The target was the ParE toxin of the type II toxin-antitoxin system parDE, from Actinomycetes.

Target sequence: MYTVGISKQVDEQIAALPAEALATFHEAIVFLQVAPWNGNPFVGERPDAPMRTQTFGDGGRGMVTYLIIEYRRLVEIIQVTWYG

Starting binder, an antibody Fv with heavy and light chains, each numbered sequentially along the chain as shown: VH: QVQLPESGPRLVKPSETLSLTCSVSGESINRIIVFWTWIRQHPGKGLEWIGNILFRDTTLYSPSLKTRLTISIDTSKNQFYLRLNSATAADTAVYYCARVGFDSDGDEYTYEGMRVWGQGTTVTVSS VL: DIVMTQSPLSLPVTPGEPASISCRSSQSLQNSNGLSILDWYLQKPGQSPQLLIYLVSIRASGVPDRFSGSGSGTYFTLKISRVEAEDVGVYYCMQLHRGRYTFGQGTKVEIK

Predicted complex (target, then binder):
Amino acid sequence: MYTVGISKQVDEQIAALPAEALATFHEAIVFLQVAPWNGNPFVGERPDAPMRTQTFGDGGRGMVTYLIIEYRRLVEIIQVTWYG
Amino acid sequence: QVQLPESGPRLVKPSETLSLTCSVSGESINRIIVFWTWIRQHPGKGLEWIGNILFRDTTLYSPSLKTRLTISIDTSKNQFYLRLNSATAADTAVYYCARVGFDSDGDEYTYEGMRVWGQGTTVTVSS
Amino acid sequence: DIVMTQSPLSLPVTPGEPASISCRSSQSLQNSNGLSILDWYLQKPGQSPQLLIYLVSIRASGVPDRFSGSGSGTYFTLKISRVEAEDVGVYYCMQLHRGRYTFGQGTKVEIK
Repeated sequence: MYTVGISKQVDEQIAALPAEALATFHEAIVFLQVAPWNGNPFVGERPDAPMRTQTFGDGGRGMVTYLIIEYRRLVEIIQVTWYG
Repeated sequence: QVQLPESGPRLVKPSETLSLTCSVSGESINRIIVFWTWIRQHPGKGLEWIGNILFRDTTLYSPSLKTRLTISIDTSKNQFYLRLNSATAADTAVYYCARVGFDSDGDEYTYEGMRVWGQGTTVTVSS
Repeated sequence: DIVMTQSPLSLPVTPGEPASISCRSSQSLQNSNGLSILDWYLQKPGQSPQLLIYLVSIRASGVPDRFSGSGSGTYFTLKISRVEAEDVGVYYCMQLHRGRYTFGQGTKVEIK
């Protein structure tokens, strides 16, 4: 199981999420701890690239971009975006 | 260790408001990815989720209780609260608070479910 | 709403024997990657519930390895490989989906 890294700057992006997105965001982060490699590779990357994305929220309006640091068993959250 | 004692009146009259306090010790209640949760258990029955309060006073309520239910937080007292309006005998139960979410070590987080529960407090709704 | 149904509701056991409890959801608990948030709790007599298993199969800290969880989709199982006297109580499955929690109705495990 992986740990999840969330910097203070990413905290601000999470805090800006609408209330209805917070629960699905929480669940997305839980799933990253189990299977971070099941996310999609970041746009333009190879299928095995460690920079990945996972959608959340109704209609996939949320996206979390993260980096898998495998030797540390760490998922670093890079960006949280809400398209709404 | 984090502890979550529940407190409030043990006897509530029908039609009055059921009000409970969960006091959080050993951790700041002001956490971004932690859910502060109320659960109840009717006499001889199973566990029933009531609702959560999340970061920035965001609440999620059980649909069956939503119209009567308010959950709130006071970060200065490190407490969160349950208010259930228009109490009836059907609200008689043991009430638990619980912590759901991520344990943290600096900026690193690990999910561990509902690891921390209060001891429970019995509330009776009776004339 | 999601309904969680446990079986059996009552499970008398002899110490040293295996036990198995099932939990079925009215709809799939899987996300698009086949992953589910499903936990197991034990409420011993006179106590608050305590976490046993989270994320289907991960034992909580301090939980003996005789407890194991498995399952996917709509069907999940808690197994005790060798029941001990301190394992008596009511076992609940619980799922988390879109911020809402649902408990099963509980399985009472007792020494026969």

The structures and binding effects described here were all computed from structural models; none was measured.

### Round 1: heavy F55W

Binding to the target under heavy F55W was predicted to be preserved, so the baseline stayed as it was. F55 sits in CDR-H2, where its ring rested against A15, a small residue on a target helix. W55 kept that one contact and added no other. Both side chains are large, aromatic and mostly nonpolar, which probably explains why the exchange was neutral: the wider indole found nothing further to touch.

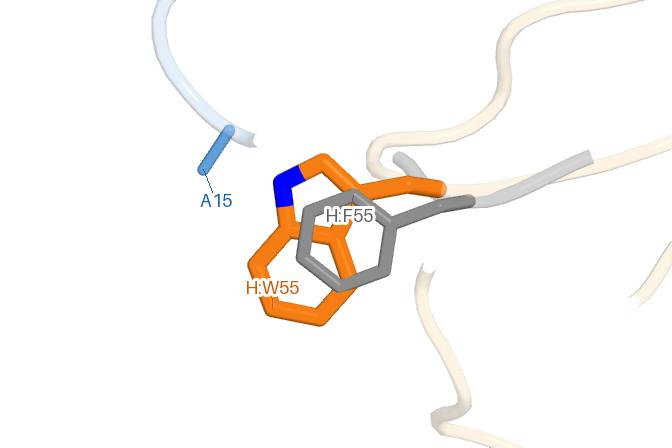
Heavy F55W beside target A15, with the old side chain in gray, the new one in orange and the target in blue. Here and below, any dashes link polar atoms that lie close in one sampled model; some don't hold up in repeat predictions, and the text doesn't count them.

### Round 2: heavy E108K

Bearing the heavy E108K substitution, the binder was predicted to bind the target with unchanged strength, and the change was not carried forward. E108, in CDR-H3, formed a salt bridge with the target's R72 and lay against L74. K108 gave up the salt bridge and placed a like charge close to R72, but it still covered L74 and also reached T3. A loss would have been the natural guess. The retained nonpolar contact may have compensated, though the contacts do not settle the matter, and several light-chain contacts shifted as well.

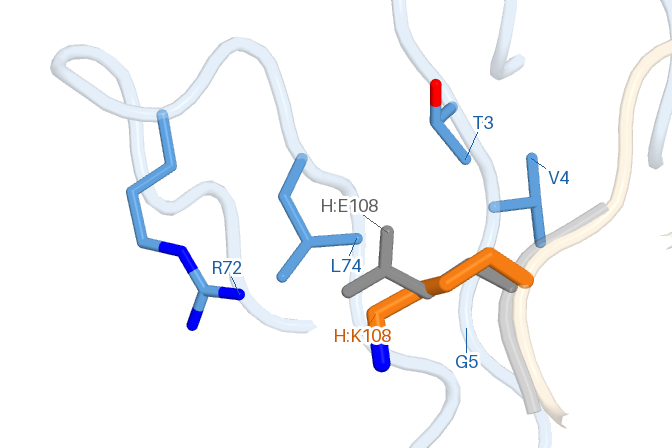
Heavy E108K near target residues T3, V4, G5, R72 and L74.

### Round 3: heavy Y111S

The heavy Y111S variant's affinity probably sank below the baseline, by a plain margin, and the change was dropped. Y111, in CDR-H3, packed its ring on H26 and V30 of a target helix, while its backbone hydrogen-bonded to Q33. S111 kept the backbone bond and lost both side-chain contacts. The likely reason is size: serine is too small to cover the surface that tyrosine had covered.

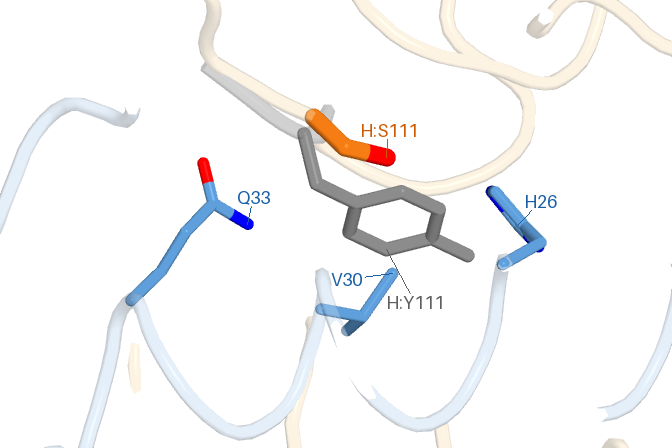
Heavy Y111S near target residues H26, V30 and Q33.

### Round 4: light L35Y

Binding to the target under light L35Y was predicted to be preserved, and the baseline did not move. L35, in CDR-L1, made nonpolar contact with the target's F31 and A35. Y35 held on to F31 but no longer touched A35. Stacking or edge contact between two aromatic residues is generally favorable, so the contact with F31 may have offset the loss at A35.

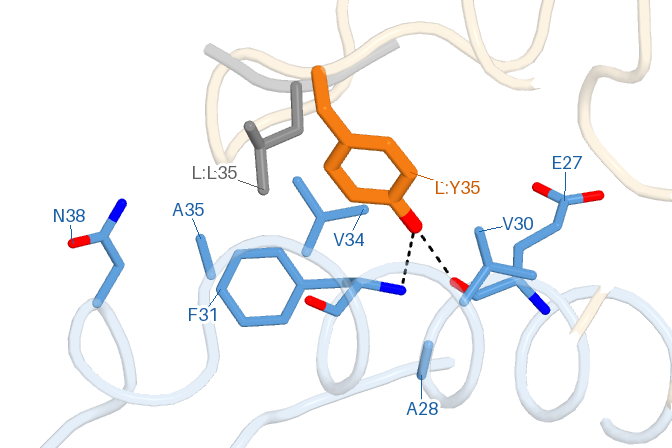
Light L35Y near target residues E27, A28, V30, F31, V34, A35 and N38.

### Round 5: heavy Y111A

Bearing the heavy Y111A substitution, the binder was predicted to bind the target far less strongly, and the baseline was kept. As in the serine variant, the backbone bond to Q33 survived while the side-chain contacts with H26 and V30 vanished. Nearby, heavy F102 also lost its contacts with V30 and Q33. Alanine's single methyl group probably left this part of the helix uncovered. Why alanine fared worse than serine is not clear from the contacts.

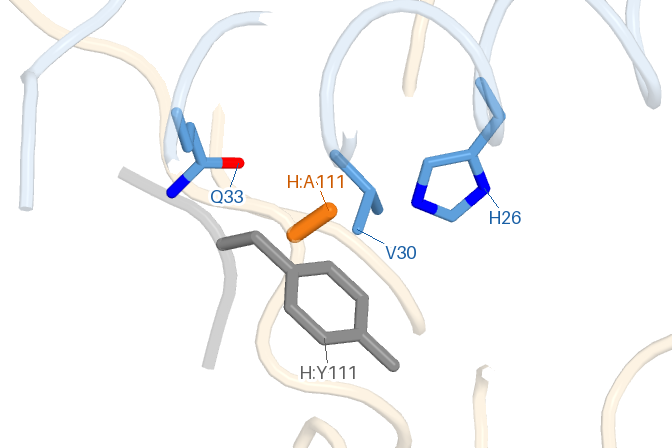
Heavy Y111A near target residues H26, V30 and Q33.

### Round 6: heavy D107G

The heavy D107G variant's affinity probably rose above the baseline, by a plain margin, and the change was carried forward. D107, in CDR-H3, met the target only through a backbone-to-backbone hydrogen bond with I6, and G107 kept that bond. Around it, heavy T110 gained contact with T3, light N33 with F31, and light L35 with V30. In exchange, heavy R56 lost its hydrogen bond to the backbone of A15, and heavy F102 lost V30 and Q33. The gain may reflect removal of a charged side chain that had no listed partner, but the mixed contact changes do not prove it.

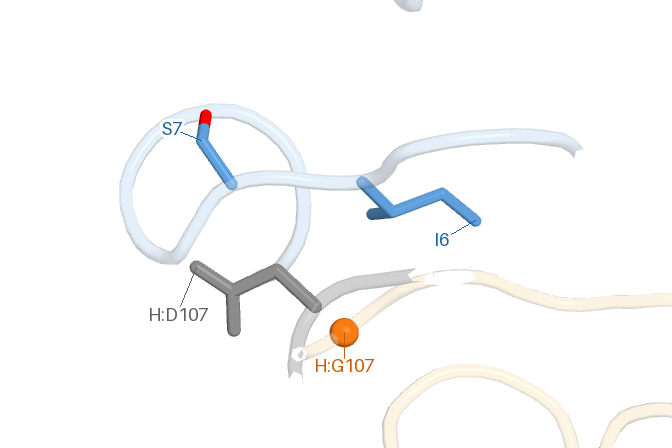
Heavy D107G near target residues I6 and S7.

### Round 7: heavy L60D

Binding to the target under heavy L60D, now tested on the baseline carrying D107G, was predicted to be preserved. The change was not adopted. L60 lies in CDR-H2 and had only a marginal contact with A23 on a target helix; D60 had no lasting contact at all. Swapping a nonpolar side chain for a charged one would often be costly in a buried spot, so the neutral result suggests that this position lay at the edge of the interface.

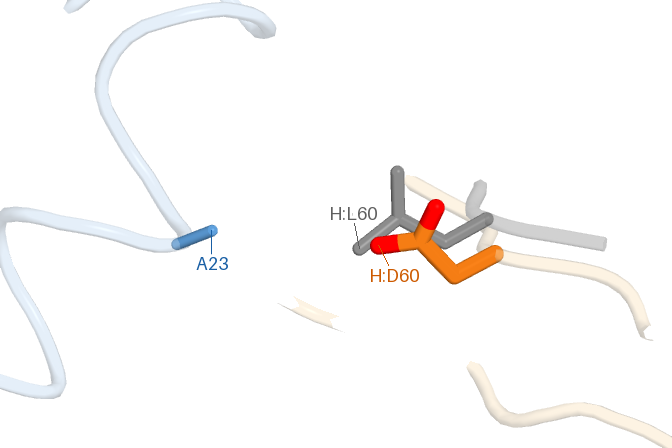
Heavy L60D near target residue A23.

### Round 8: heavy Y109L

Bearing the heavy Y109L substitution, the binder was predicted to bind the target far less strongly, and the baseline stood. Y109, in CDR-H3, shared a backbone-to-backbone hydrogen bond with V4 on a target strand. L109 kept that bond and even packed against V4, I6 and I29. Its neighbor paid for this: heavy E108 lost both its salt bridge with R72 and its contact with L74, and heavy T110 let go of T3. The local gain in nonpolar contact was probably outweighed by this disturbance of the loop.

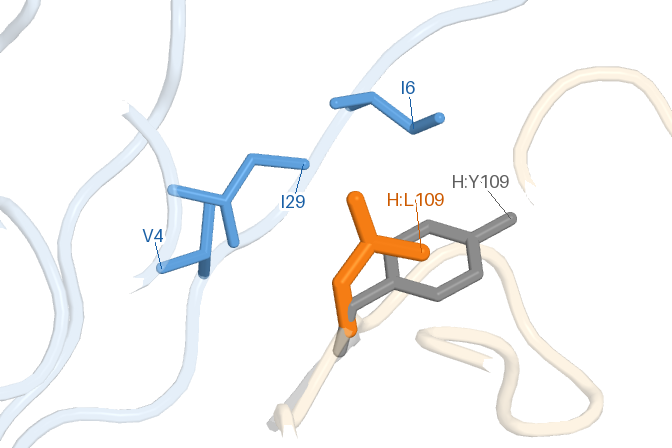
Heavy Y109L near target residues V4, I6 and I29.

### Round 9: heavy Y111I

The heavy Y111I variant's affinity probably sank far below the baseline, and the change was discarded. I111 was no small replacement: it touched I29, V30 and Q33 and kept the backbone hydrogen bond to Q33. What it lost was Y111's contact with H26. Since isoleucine is bulky and nonpolar but has no ring, the result suggests that bulk alone could not stand in for tyrosine's aromatic side chain here.

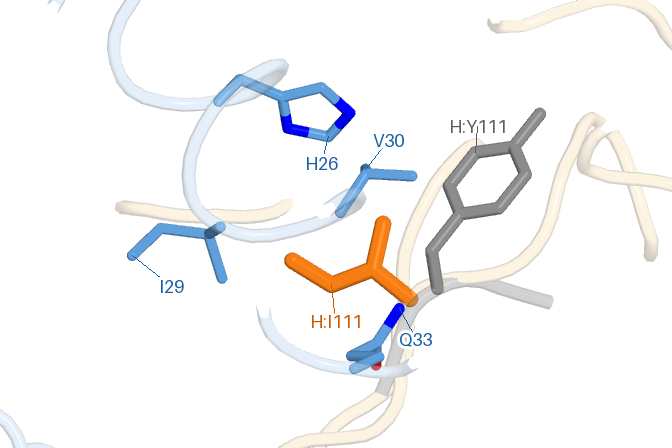
Heavy Y111I near target residues H26, I29, V30 and Q33.

### Round 10: heavy I33F

Binding to the target under heavy I33F was predicted to be impaired, by a plain margin, and the baseline was retained. I33, in CDR-H1, sat between I14 and F25, two nonpolar residues on target helices. F33 kept F25 but lost I14. Heavy R56 gained hydrogen bonds to the backbones of A15 and L17, yet these did not rescue the prediction. The larger, flat ring probably fitted this site less well than the compact, branched isoleucine.

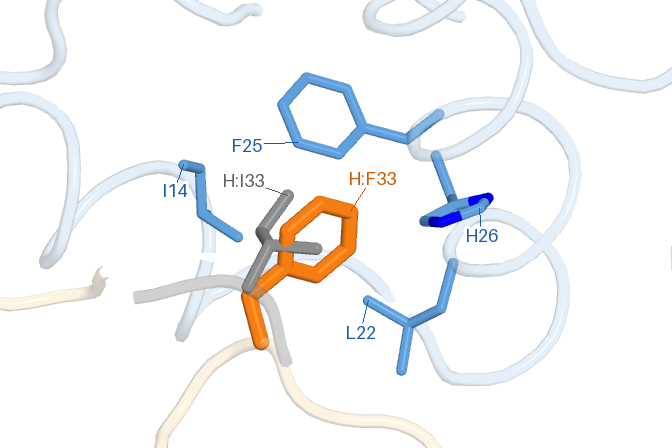
Heavy I33F near target residues I14, L22, F25 and H26.

### Round 11: heavy Y111Q

Bearing the heavy Y111Q substitution, the binder was predicted to bind the target far less strongly, and the change was not kept. Q111 still reached V30 and preserved the backbone hydrogen bond to Q33, but contact with H26 was gone. Glutamine is fairly long but polar and has no ring, so it probably made a poor substitute for tyrosine against this helix. Small gains elsewhere, at heavy R56 and light I37, did not make up the difference.

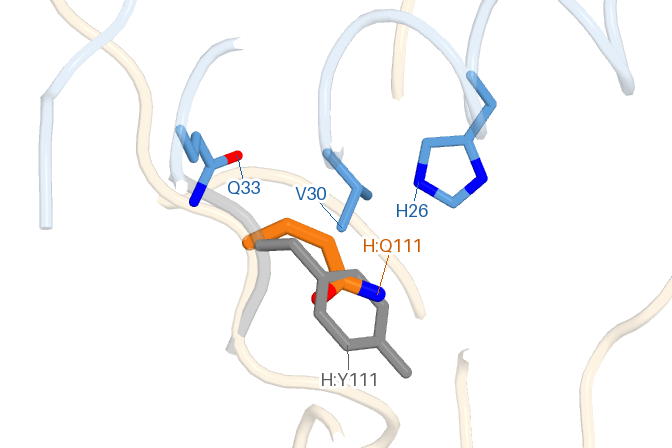
Heavy Y111Q near target residues H26, V30 and Q33.

### Round 12: heavy L54H

The heavy L54H variant's affinity probably sank below the baseline, by a plain margin, and the baseline was unchanged. L54, in CDR-H2, packed on L22 of a target helix, and H54 did the same. The likely cost was in polarity: histidine is a less suitable partner for a leucine than another leucine is. Heavy Y111 also lost its contact with H26 in this model, which may have contributed.

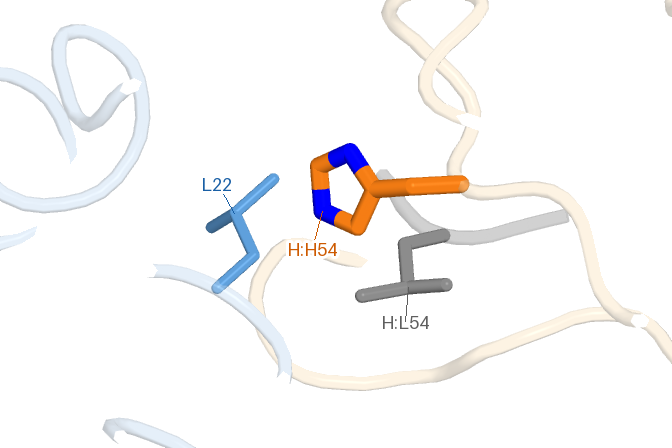
Heavy L54H near target residue L22.

### Round 13: light L55F

Binding to the target under light L55F was predicted to be impaired, by a plain margin, and the change was set aside. L55, in CDR-L2, lay against V30. F55 touched more of the target, adding F31 and V34, so its own contacts do not explain the decline. Elsewhere in the light chain, N33 lost F31 and L35 lost V30. The bulkier ring may have crowded its surroundings, but that remains a tentative reading.

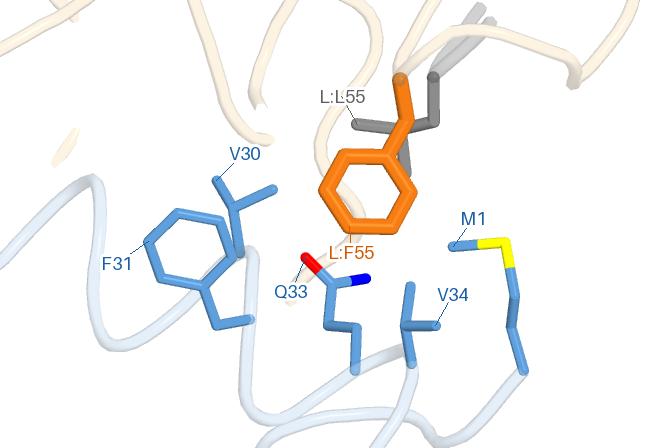
Light L55F near target residues M1, V30, F31, Q33 and V34.

### Round 14: light N33F

Bearing the light N33F substitution, the binder was predicted to bind the target more strongly, by a plain margin, and the change joined D107G in the baseline. N33, in CDR-L1, had touched F31 and hydrogen-bonded to Q54. F33 gave up that hydrogen bond but packed on E27, A28, F31, Q54 and F56, spanning a helix and a strand. A large aromatic side chain probably suited the nonpolar surface offered by F31 and F56 better than a small polar one.

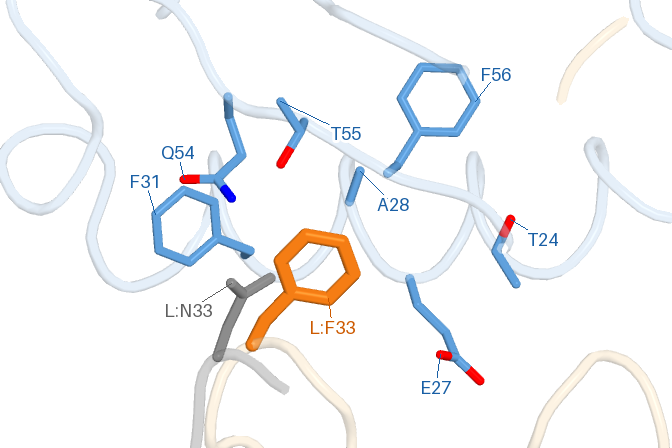
Light N33F near target residues T24, E27, A28, F31, Q54, T55 and F56.

### Round 15: heavy R115A

The heavy R115A variant's affinity probably stayed level with the baseline, which was left alone. R115 belongs to CDR-H3 but had no lasting contact with the target, and neither did A115. Removing a long, charged side chain therefore cost nothing visible at the interface, in keeping with the neutral prediction.

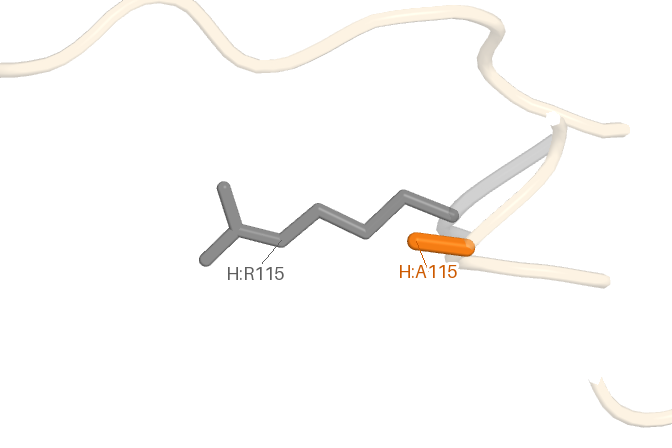
Heavy R115A, with no target residue close enough to be drawn.

### Round 16: heavy T110S

Binding to the target under heavy T110S was predicted to be preserved, and the change was not adopted. T110, in CDR-H3, packed on T3 and Q33. S110 lost T3 and kept only a glancing contact with Q33. The two side chains are both small and carry a hydroxyl group, differing by one methyl, so the modest loss of contact was probably too small to matter.

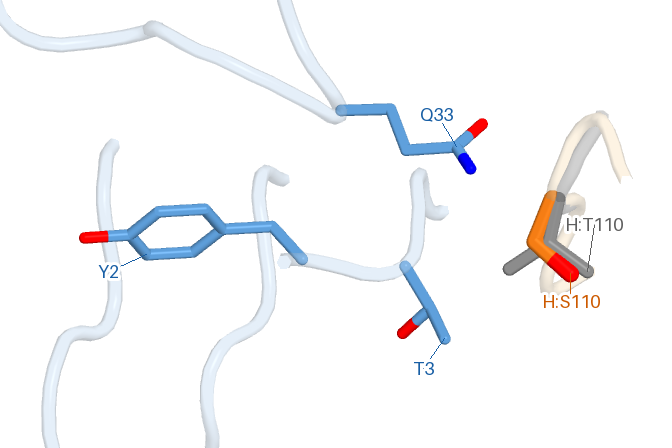
Heavy T110S near target residues Y2, T3 and Q33.

### Final design

The best design carried heavy D107G / light N33F and was predicted to bind far more strongly than the starting binder.

Final binder, heavy and light chains: VH: QVQLPESGPRLVKPSETLSLTCSVSGESINRIIVFWTWIRQHPGKGLEWIGNILFRDTTLYSPSLKTRLTISIDTSKNQFYLRLNSATAADTAVYYCARVGFDSDGGEYTYEGMRVWGQGTTVTVSS VL: DIVMTQSPLSLPVTPGEPASISCRSSQSLQNSFGLSILDWYLQKPGQSPQLLIYLVSIRASGVPDRFSGSGSGTYFTLKISRVEAEDVGVYYCMQLHRGRYTFGQGTKVEIK

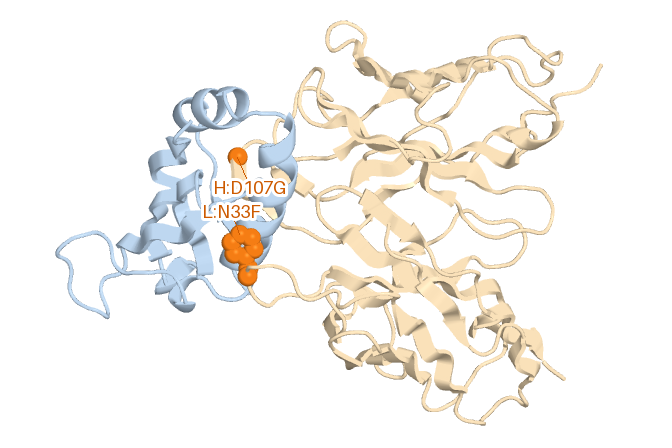
The whole final complex, with the target in pale blue, the binder in pale orange and the side chains that differ from the start as orange spheres.

### What this target wants from a binder

The predictions favor a binder that covers the target's nonpolar helical surface with well-matched side chains and meets its strands through the CDR-H3 backbone. Heavy 111 gave the clearest lesson: tyrosine was preferred, and serine, alanine, isoleucine and glutamine all lost contact with H26 and were predicted to bind less strongly, even with the backbone bond to Q33 intact. At light 33, a large aromatic side chain facing F31 and F56 was favored over asparagine.

Other positions rest on single trials. Heavy 107 favored glycine over aspartate, with the backbone bond to I6 kept in both. Heavy 109 favored tyrosine over leucine, heavy 33 isoleucine over phenylalanine, heavy 54 leucine over histidine, and light 55 leucine over phenylalanine. The last case warns that more contacts need not mean stronger predicted binding.

Some positions looked tolerant: heavy 55 accepted either large aromatic residue, light 35 leucine or tyrosine, and heavy 110 threonine or serine. Heavy 60 and 115, with little or no contact, offered little to gain from the changes tried. At heavy 108, the salt bridge with R72 appeared dispensable when lysine replaced glutamate, though that was tested only before the two adopted changes. On balance, the predictions advise against trimming or replacing the tyrosine at heavy 111, putting a polar side chain against L22, or adding bulk where a compact residue already fits.